A cysteine in a CxxC motif, the hallmark of the thioredoxin fold, marks the binding site on this thioredoxin domain-containing protein from Elysia. The binder is a nanobody, numbered sequentially along its chain. All structures and binding effects here are inferred by computation, not observed.

Target sequence: MPGYVLAALAPWLKSLAALSTATLHRGWGENIEWHSFNDAMKKAASENKHIMVIIHVMTCPACISNKYWFSRSKAIAELSQHFVMVNAQPSEIPRVIKELAPDGHYVPRILFMTPNGRVLRGVGTGHPEYNYVYMDEHQLVRNMKNLATRGAR

Starting nanobody: QVQLVESGGGLVQPGGSLRLSCAASGFTISTYDMGWYRQAPGKQRELVARFLSSGSTDYADSVKGRFTISGDNAKNTVYLQMNSLKPEDTAVYYCNAMRTIKSLGGIEIDYWGQGTQVTVSS

Computed backbone of the complex, before any changes:
Amino acid sequence: MPGYVLAALAPWLKSLAALSTATLHRGWGENIEWHSFNDAMKKAASENKHIMVIIHVMTCPACISNKYWFSRSKAIAELSQHFVMVNAQPSEIPRVIKELAPDGHYVPRILFMTPNGRVLRGVGTGHPEYNYVYMDEHQLVRNMKNLATRGAR
Amino acid sequence: QVQLVESGGGLVQPGGSLRLSCAASGFTISTYDMGWYRQAPGKQRELVARFLSSGSTDYADSVKGRFTISGDNAKNTVYLQMNSLKPEDTAVYYCNAMRTIKSLGGIEIDYWGQGTQVTVSS
Repeated sequence: MPGYVLAALAPWLKSLAALSTATLHRGWGENIEWHSFNDAMKKAASENKHIMVIIHVMTCPACISNKYWFSRSKAIAELSQHFVMVNAQPSEIPRVIKELAPDGHYVPRILFMTPNGRVLRGVGTGHPEYNYVYMDEHQLVRNMKNLATRGAR
Repeated sequence: QVQLVESGGGLVQPGGSLRLSCAASGFTISTYDMGWYRQAPGKQRELVARFLSSGSTDYADSVKGRFTISGDNAKNTVYLQMNSLKPEDTAVYYCNAMRTIKSLGGIEIDYWGQGTQVTVSS
């Protein structure tokens, strides 16, 4: 099956009911269970898991670069089981949730949330202007490990 | 804090004119690609006009010759002059500011206003 393009026409039409699942990976990793933002908020609360939110635009160069190493990381795929995983474009995030842009409206941003929807502003890269931009998997994996072993509150 | 505030929307008859304003604060519009987008009910958001930081402009085919985007750096404001309005121009109009930062692998800064309603109806 080519990337985001669904297969042949008839299976394509039947897959429209599952379209959100198949198209939700958007190149971030087909072996990760992706959720819409709204579904993730419900699932995280019920399962008491942290949420990882990737805010991106399909054409953004840094987003494309992030997809390359993110989707190929075995560590991220394994760690993802401890989180509710979301990738969303800015238009897919409710505008009233200002907390998902703590230091600005740039893409990509990778943010972590508690099960009750509180953004963990202290979990980032330490960059003074763009704290939620990751340049490779190493720091992201470290942050995921720390949250996975700490447990959700 | 970065903010884009649109104004100038309203109800107008076919053939009429409106001028939309987008006042920016928290950044200087001259270093950004500024744009107007619109979204009609049940439709996808679409580009209307862009004013690039390079000075170039771009328009959707459906508005060429009727709409003009312009900027006033002294007021830090972008305008959309809309002439010869048609019912199909009815939409919420959004101001957008975008910039790419190459030093971080090409991150994009992307700001949107709240939108202003334009209704073209007799």

Each candidate is compared with its parent, the best design so far.

## Candidate 1

Problem: What does Gly106Thr do in the binder's CDR3 loop?

Solution: It ranks level with the parent, which stays. Threonine keeps glycine's backbone hydrogen bond to target Ala62 and adds contact with target Pro61, while binder Leu104 reaches target His127, Val133 and Met135. These additions bring no clear predicted gain.

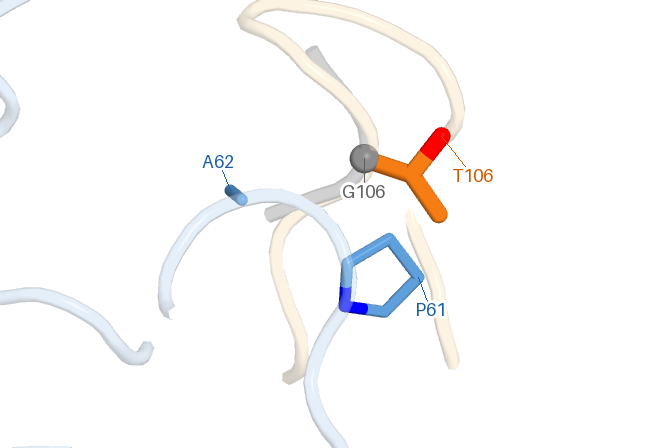
Gly106Thr beside target Pro61 and Ala62, with old side chains gray, new ones orange and target residues blue. Throughout, dashed lines are the polar contacts of just the one model drawn; a bond that most other predictions lack is treated as absent in the text.

## Candidate 2

Problem: How does the neighboring change, Gly105Tyr, fare?

Solution: It is predicted to bind worse and is dropped. Binder Gly105 also hydrogen-bonds to target Ala62 through its backbone. The variant cannot be placed reliably, so crowding by the ring is only a plausible explanation.

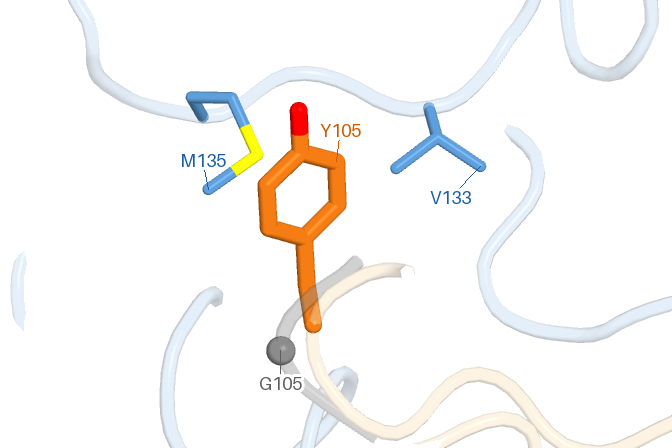
Gly105Tyr with target Val133 and Met135.

## Candidate 3

Problem: What follows from Ile107Tyr, also in CDR3?

Solution: The candidate ranks far worse. Binder Ile107 nestles among target Ala62, Tyr106, Pro108, Tyr130 and Val133. No dependable model of the variant emerges, but this largely nonpolar niche may not accommodate a longer, rigid side chain with a polar tip.

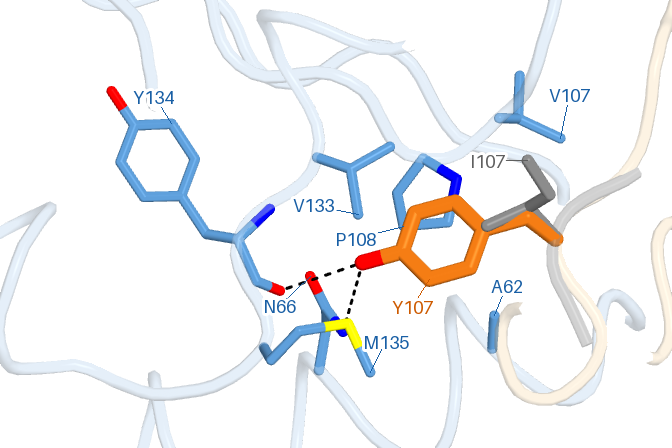
Ile107Tyr among target Ala62, Asn66, Val107, Pro108, Val133, Tyr134 and Met135.

## Candidate 4

Problem: What is the effect of Asp110Tyr, further along CDR3?

Solution: The modelled interaction gets much stronger, and this becomes the parent. Aspartate offers only a backbone hydrogen bond to target His105. Tyrosine keeps it, lies against target Pro90, His105, Tyr106 and Val107, and hydrogen-bonds to target Arg109. The ring apparently covers unused surface while delivering a polar group to the arginine.

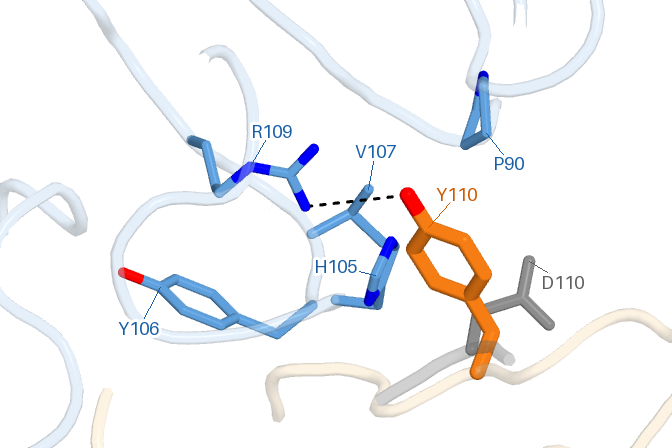
Asp110Tyr with target Pro90, His105, Tyr106, Val107 and Arg109.

## Candidate 5

Problem: How does the pair Ile107Asp + Tyr110Phe compare?

Solution: It is predicted to bind far worse, and its placement is uncertain. Aspartate puts a charge where binder Ile107 meets target Ala62, Tyr130 and Val133, while phenylalanine lacks the hydroxyl suited to bonding with target Arg109. Either could contribute.

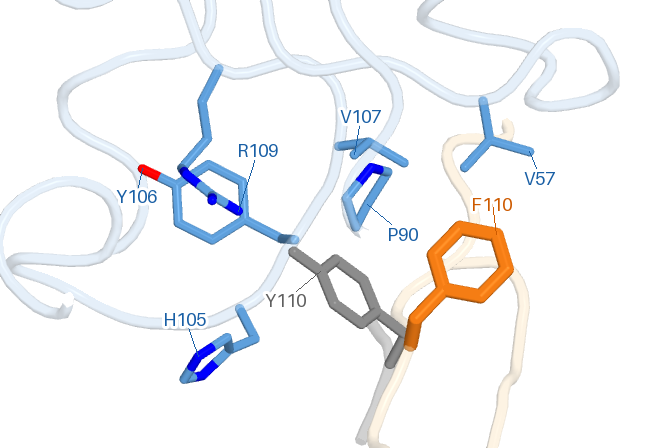
Tyr110Phe, with the variant overlaid on the parent's pose, near target Val57, Pro90, His105, Tyr106, Val107 and Arg109.

## Candidate 6

Problem: What does Ile107Glu do alone?

Solution: It is computed to be highly unfavorable. Again there is no trustworthy pose, but burying a carboxylate against target Ala62, Tyr130 and Val133 would probably be costly. Together with the tyrosine result, this suggests a need for a compact, nonpolar side chain.

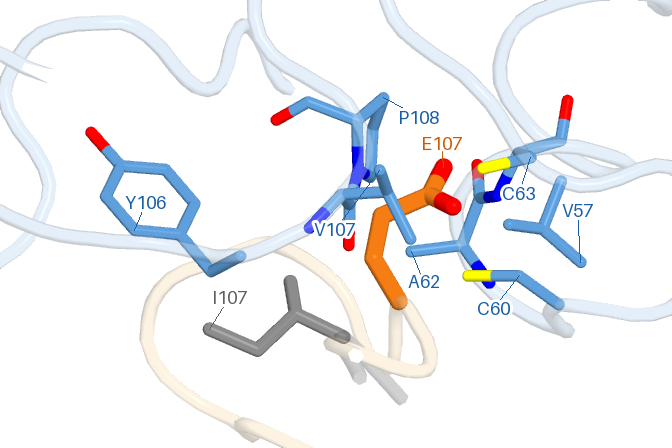
Ile107Glu, overlaid on the parent's pose, with target Val57, Cys60, Ala62, Cys63, Tyr106, Val107 and Pro108.

## Candidate 7

Problem: What happens with Gly105Asp + Gly106Leu?

Solution: The pair ranks far worse. Binder Asp105 keeps the backbone bond to target Ala62 and adds a hydrogen bond to target Ser65, and binder Ile109 gains contact with target Tyr130. Binder Leu106 touches target Pro61 but loses its own bond to Ala62. That loss, or strain from replacing both flexible glycines, may outweigh the gains; the two changes cannot be separated.

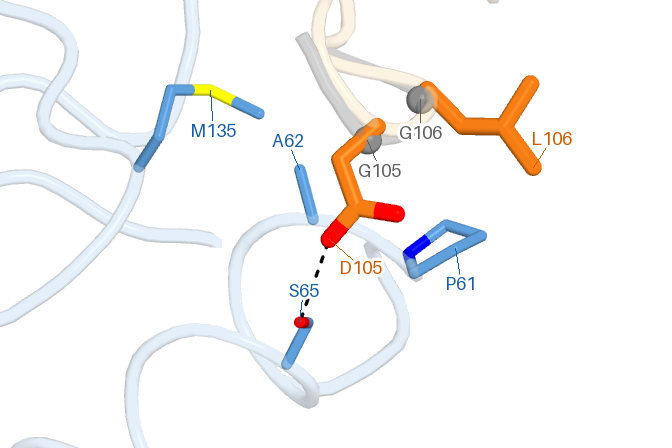
Gly105Asp + Gly106Leu with target Pro61, Ala62, Ser65 and Met135.

## Candidate 8

Problem: Where does the CDR3 change Ile109Tyr leave the design?

Solution: The modelled interaction gets weaker. Isoleucine only grazes target His105, Tyr106 and Tyr130, whereas tyrosine presses against all three and target Gly104. The added contacts do not explain the decline.

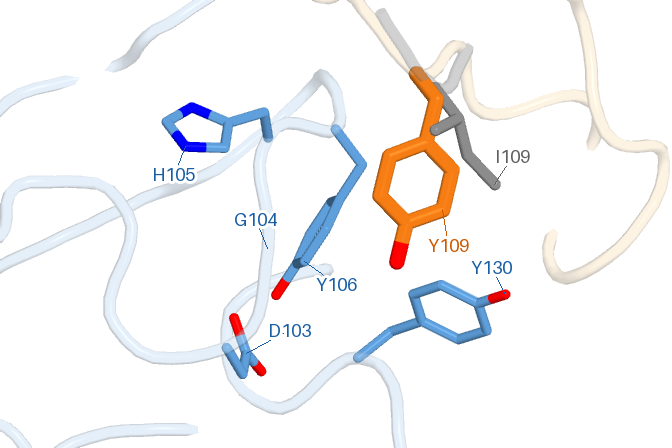
Ile109Tyr with target Asp103, Gly104, His105, Tyr106 and Tyr130.

## Candidate 9

Problem: What comes of Leu104Ser in CDR3?

Solution: Predicted binding is essentially unchanged, so the parent stays. Leucine rests on target His127, Tyr130, Val133 and Met135, but serine makes no lasting contact, and binder Ile101 also leaves Tyr130. Leucine's hydrophobic contacts seem to contribute little overall.

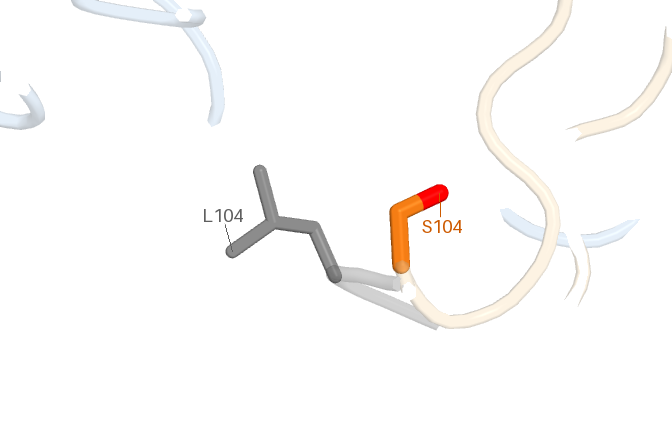
Leu104Ser, with the old binder overlaid on the new pose and no target residue near enough to draw.

## Candidate 10

Problem: How does Gly106Arg rank?

Solution: It ranks about the same as the parent. Like threonine, arginine preserves the backbone bond to target Ala62 and touches target Pro61, while binder Ile101 loses contact with target Tyr130. The backbone here appears to matter more than side-chain size or charge.

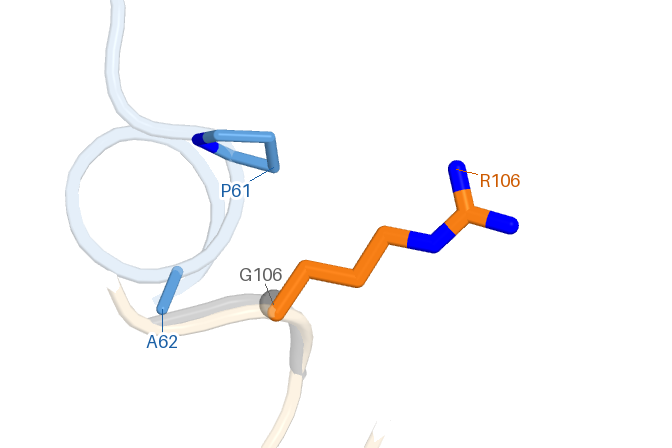
Gly106Arg beside target Pro61 and Ala62.

## Candidate 11

Problem: And what of Gly106Pro?

Solution: This candidate is predicted to bind far worse. Proline has no backbone NH and restricts the loop's shape, either of which could disrupt glycine's bond to target Ala62. Without a reliable model, that remains an inference.

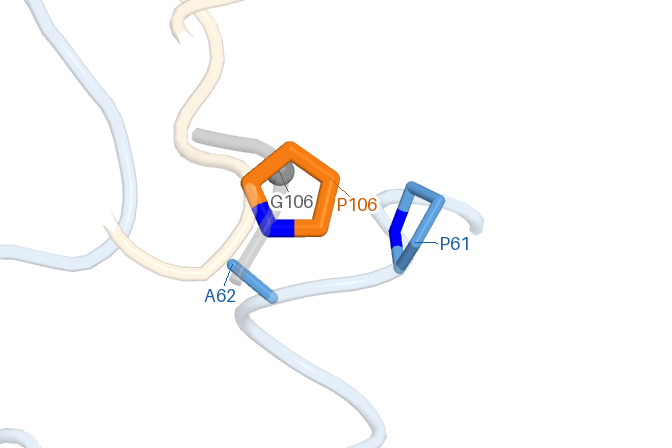
Gly106Pro beside target Pro61 and Ala62.

## Candidate 12

Problem: What does Leu104Tyr do?

Solution: The modelled interaction holds roughly steady, and leucine is retained. Tyrosine keeps contact with target His127 and Tyr130 but gives up Val133 and Met135. With both serine and tyrosine tolerated, this position looks permissive.

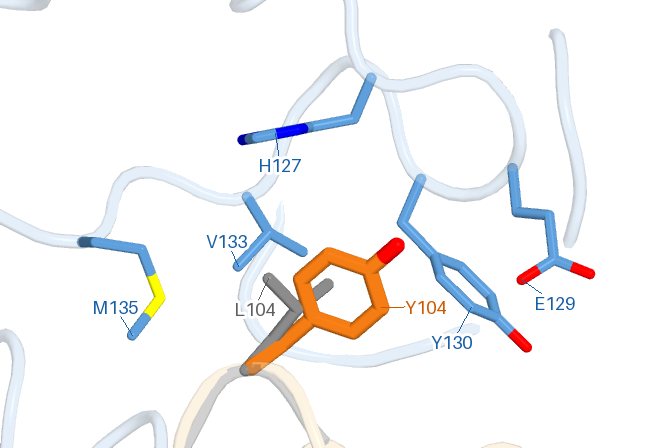
Leu104Tyr with target His127, Glu129, Tyr130, Val133 and Met135.

## Candidate 13

Problem: How does Glu108Val, in CDR3, compare?

Solution: It is computed to be favorable and is carried forward. Both residues touch target Cys60 and share a backbone hydrogen bond with target Val107. Valine trades contact with target Pro61 for contact with Val107, and binder Met98 now meets target Val57. A small branched hydrocarbon probably suits this nonpolar patch and strand-like pairing better than a carboxylate does.

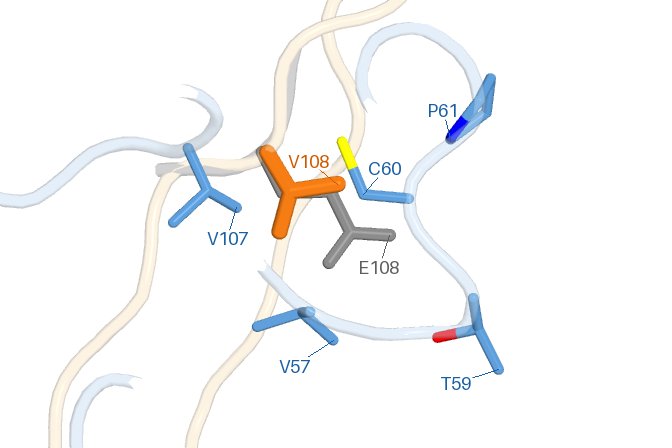
Glu108Val with target Val57, Thr59, Cys60, Pro61 and Val107.

## Candidate 14

Problem: What results from Lys102Asp + Ser103Ile, earlier in CDR3?

Solution: The pair ranks better and becomes the parent. Neither original residue holds a steady target contact, nor does Asp102, but Ile103 settles against target Tyr130. Binder Ile101 leaves that tyrosine, and binder Tyr110 loses contact with target Val107.

In the framework, binder Tyr37 meets target Ser91, binder Gln44 meets target Glu92, and binder Arg45 hydrogen-bonds to the backbone of target Ile93. The gain may reflect new hydrophobic contact, altered charge or a shifted fit, so neither change can be credited alone.

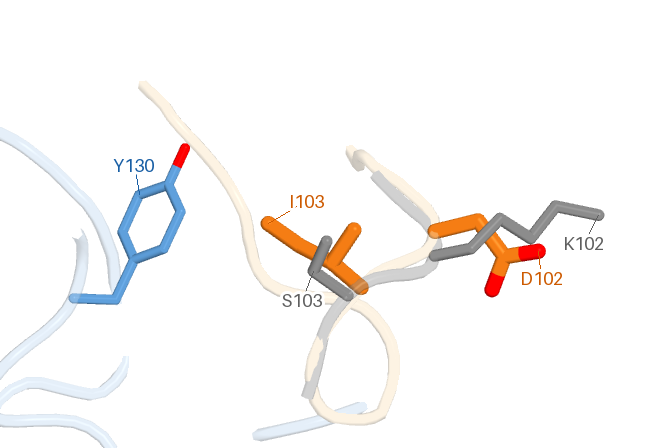
Lys102Asp + Ser103Ile with target Tyr130.

## Candidate 15

Problem: What does Tyr110Phe do by itself?

Solution: The modelled interaction gets weaker, so tyrosine stays. Phenylalanine preserves the contacts with target Pro90, His105 and Tyr106 and the backbone bond to His105, but loses the hydrogen bond to target Arg109. Since only the hydroxyl is removed, that bond probably contributes to tyrosine's advantage.

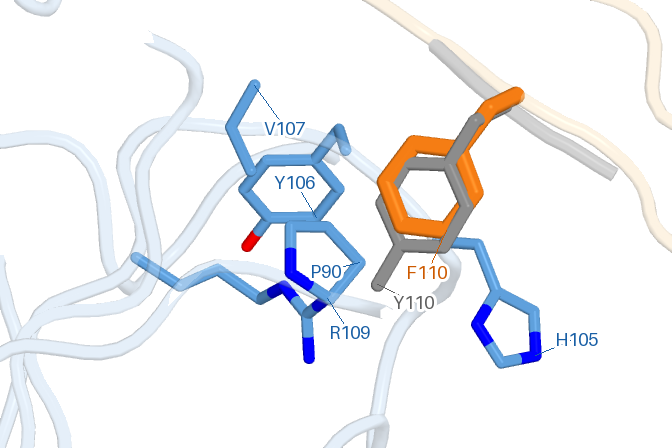
Tyr110Phe with target Pro90, His105, Tyr106, Val107 and Arg109.

## What the target wants

Candidate 14 is the best design, carrying Lys102Asp + Ser103Ile + Glu108Val + Asp110Tyr. It is predicted to bind far better than the starting nanobody, with a confidently modelled interface.

Final nanobody: QVQLVESGGGLVQPGGSLRLSCAASGFTISTYDMGWYRQAPGKQRELVARFLSSGSTDYADSVKGRFTISGDNAKNTVYLQMNSLKPEDTAVYYCNAMRTIDILGGIVIYYWGQGTQVTVSS

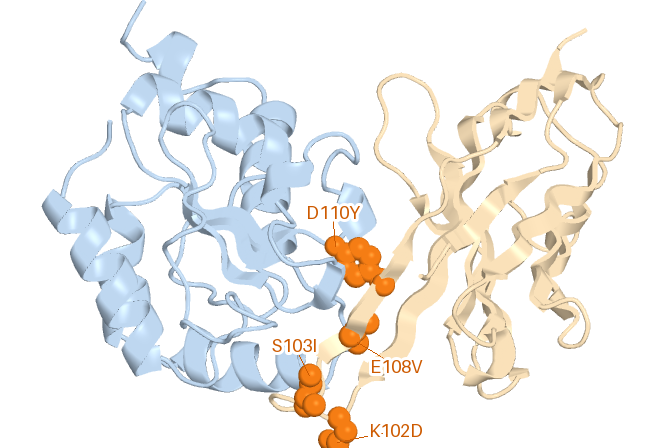
The final complex, with the target pale blue, the binder pale orange and side chains differing from the start as orange spheres.

The predictions favor a CDR3 whose backbone bonds to target Ala62, Val107 and His105, supported by framework contacts along target Pro90 to Arg95. Binder position 110 does best with tyrosine, its ring against target Pro90, His105 and Tyr106 and its hydroxyl available to Arg109. Position 107 favors isoleucine against target Tyr130 and Val133, and position 108 favors valine beside target Cys60. Asp102 and Ile103 are supported only as a pair.

Glycine remains the safest choice at binder position 105, while 104 tolerates serine or tyrosine and 106 tolerates threonine or arginine. The predictions argue against acidic residues or tyrosine at 107, proline at 106, tyrosine at 105 or 109, and Asp105 combined with Leu106. Extra contacts alone do not ensure better predicted binding, so the models favor matching each patch's chemistry while preserving the backbone hydrogen bonds.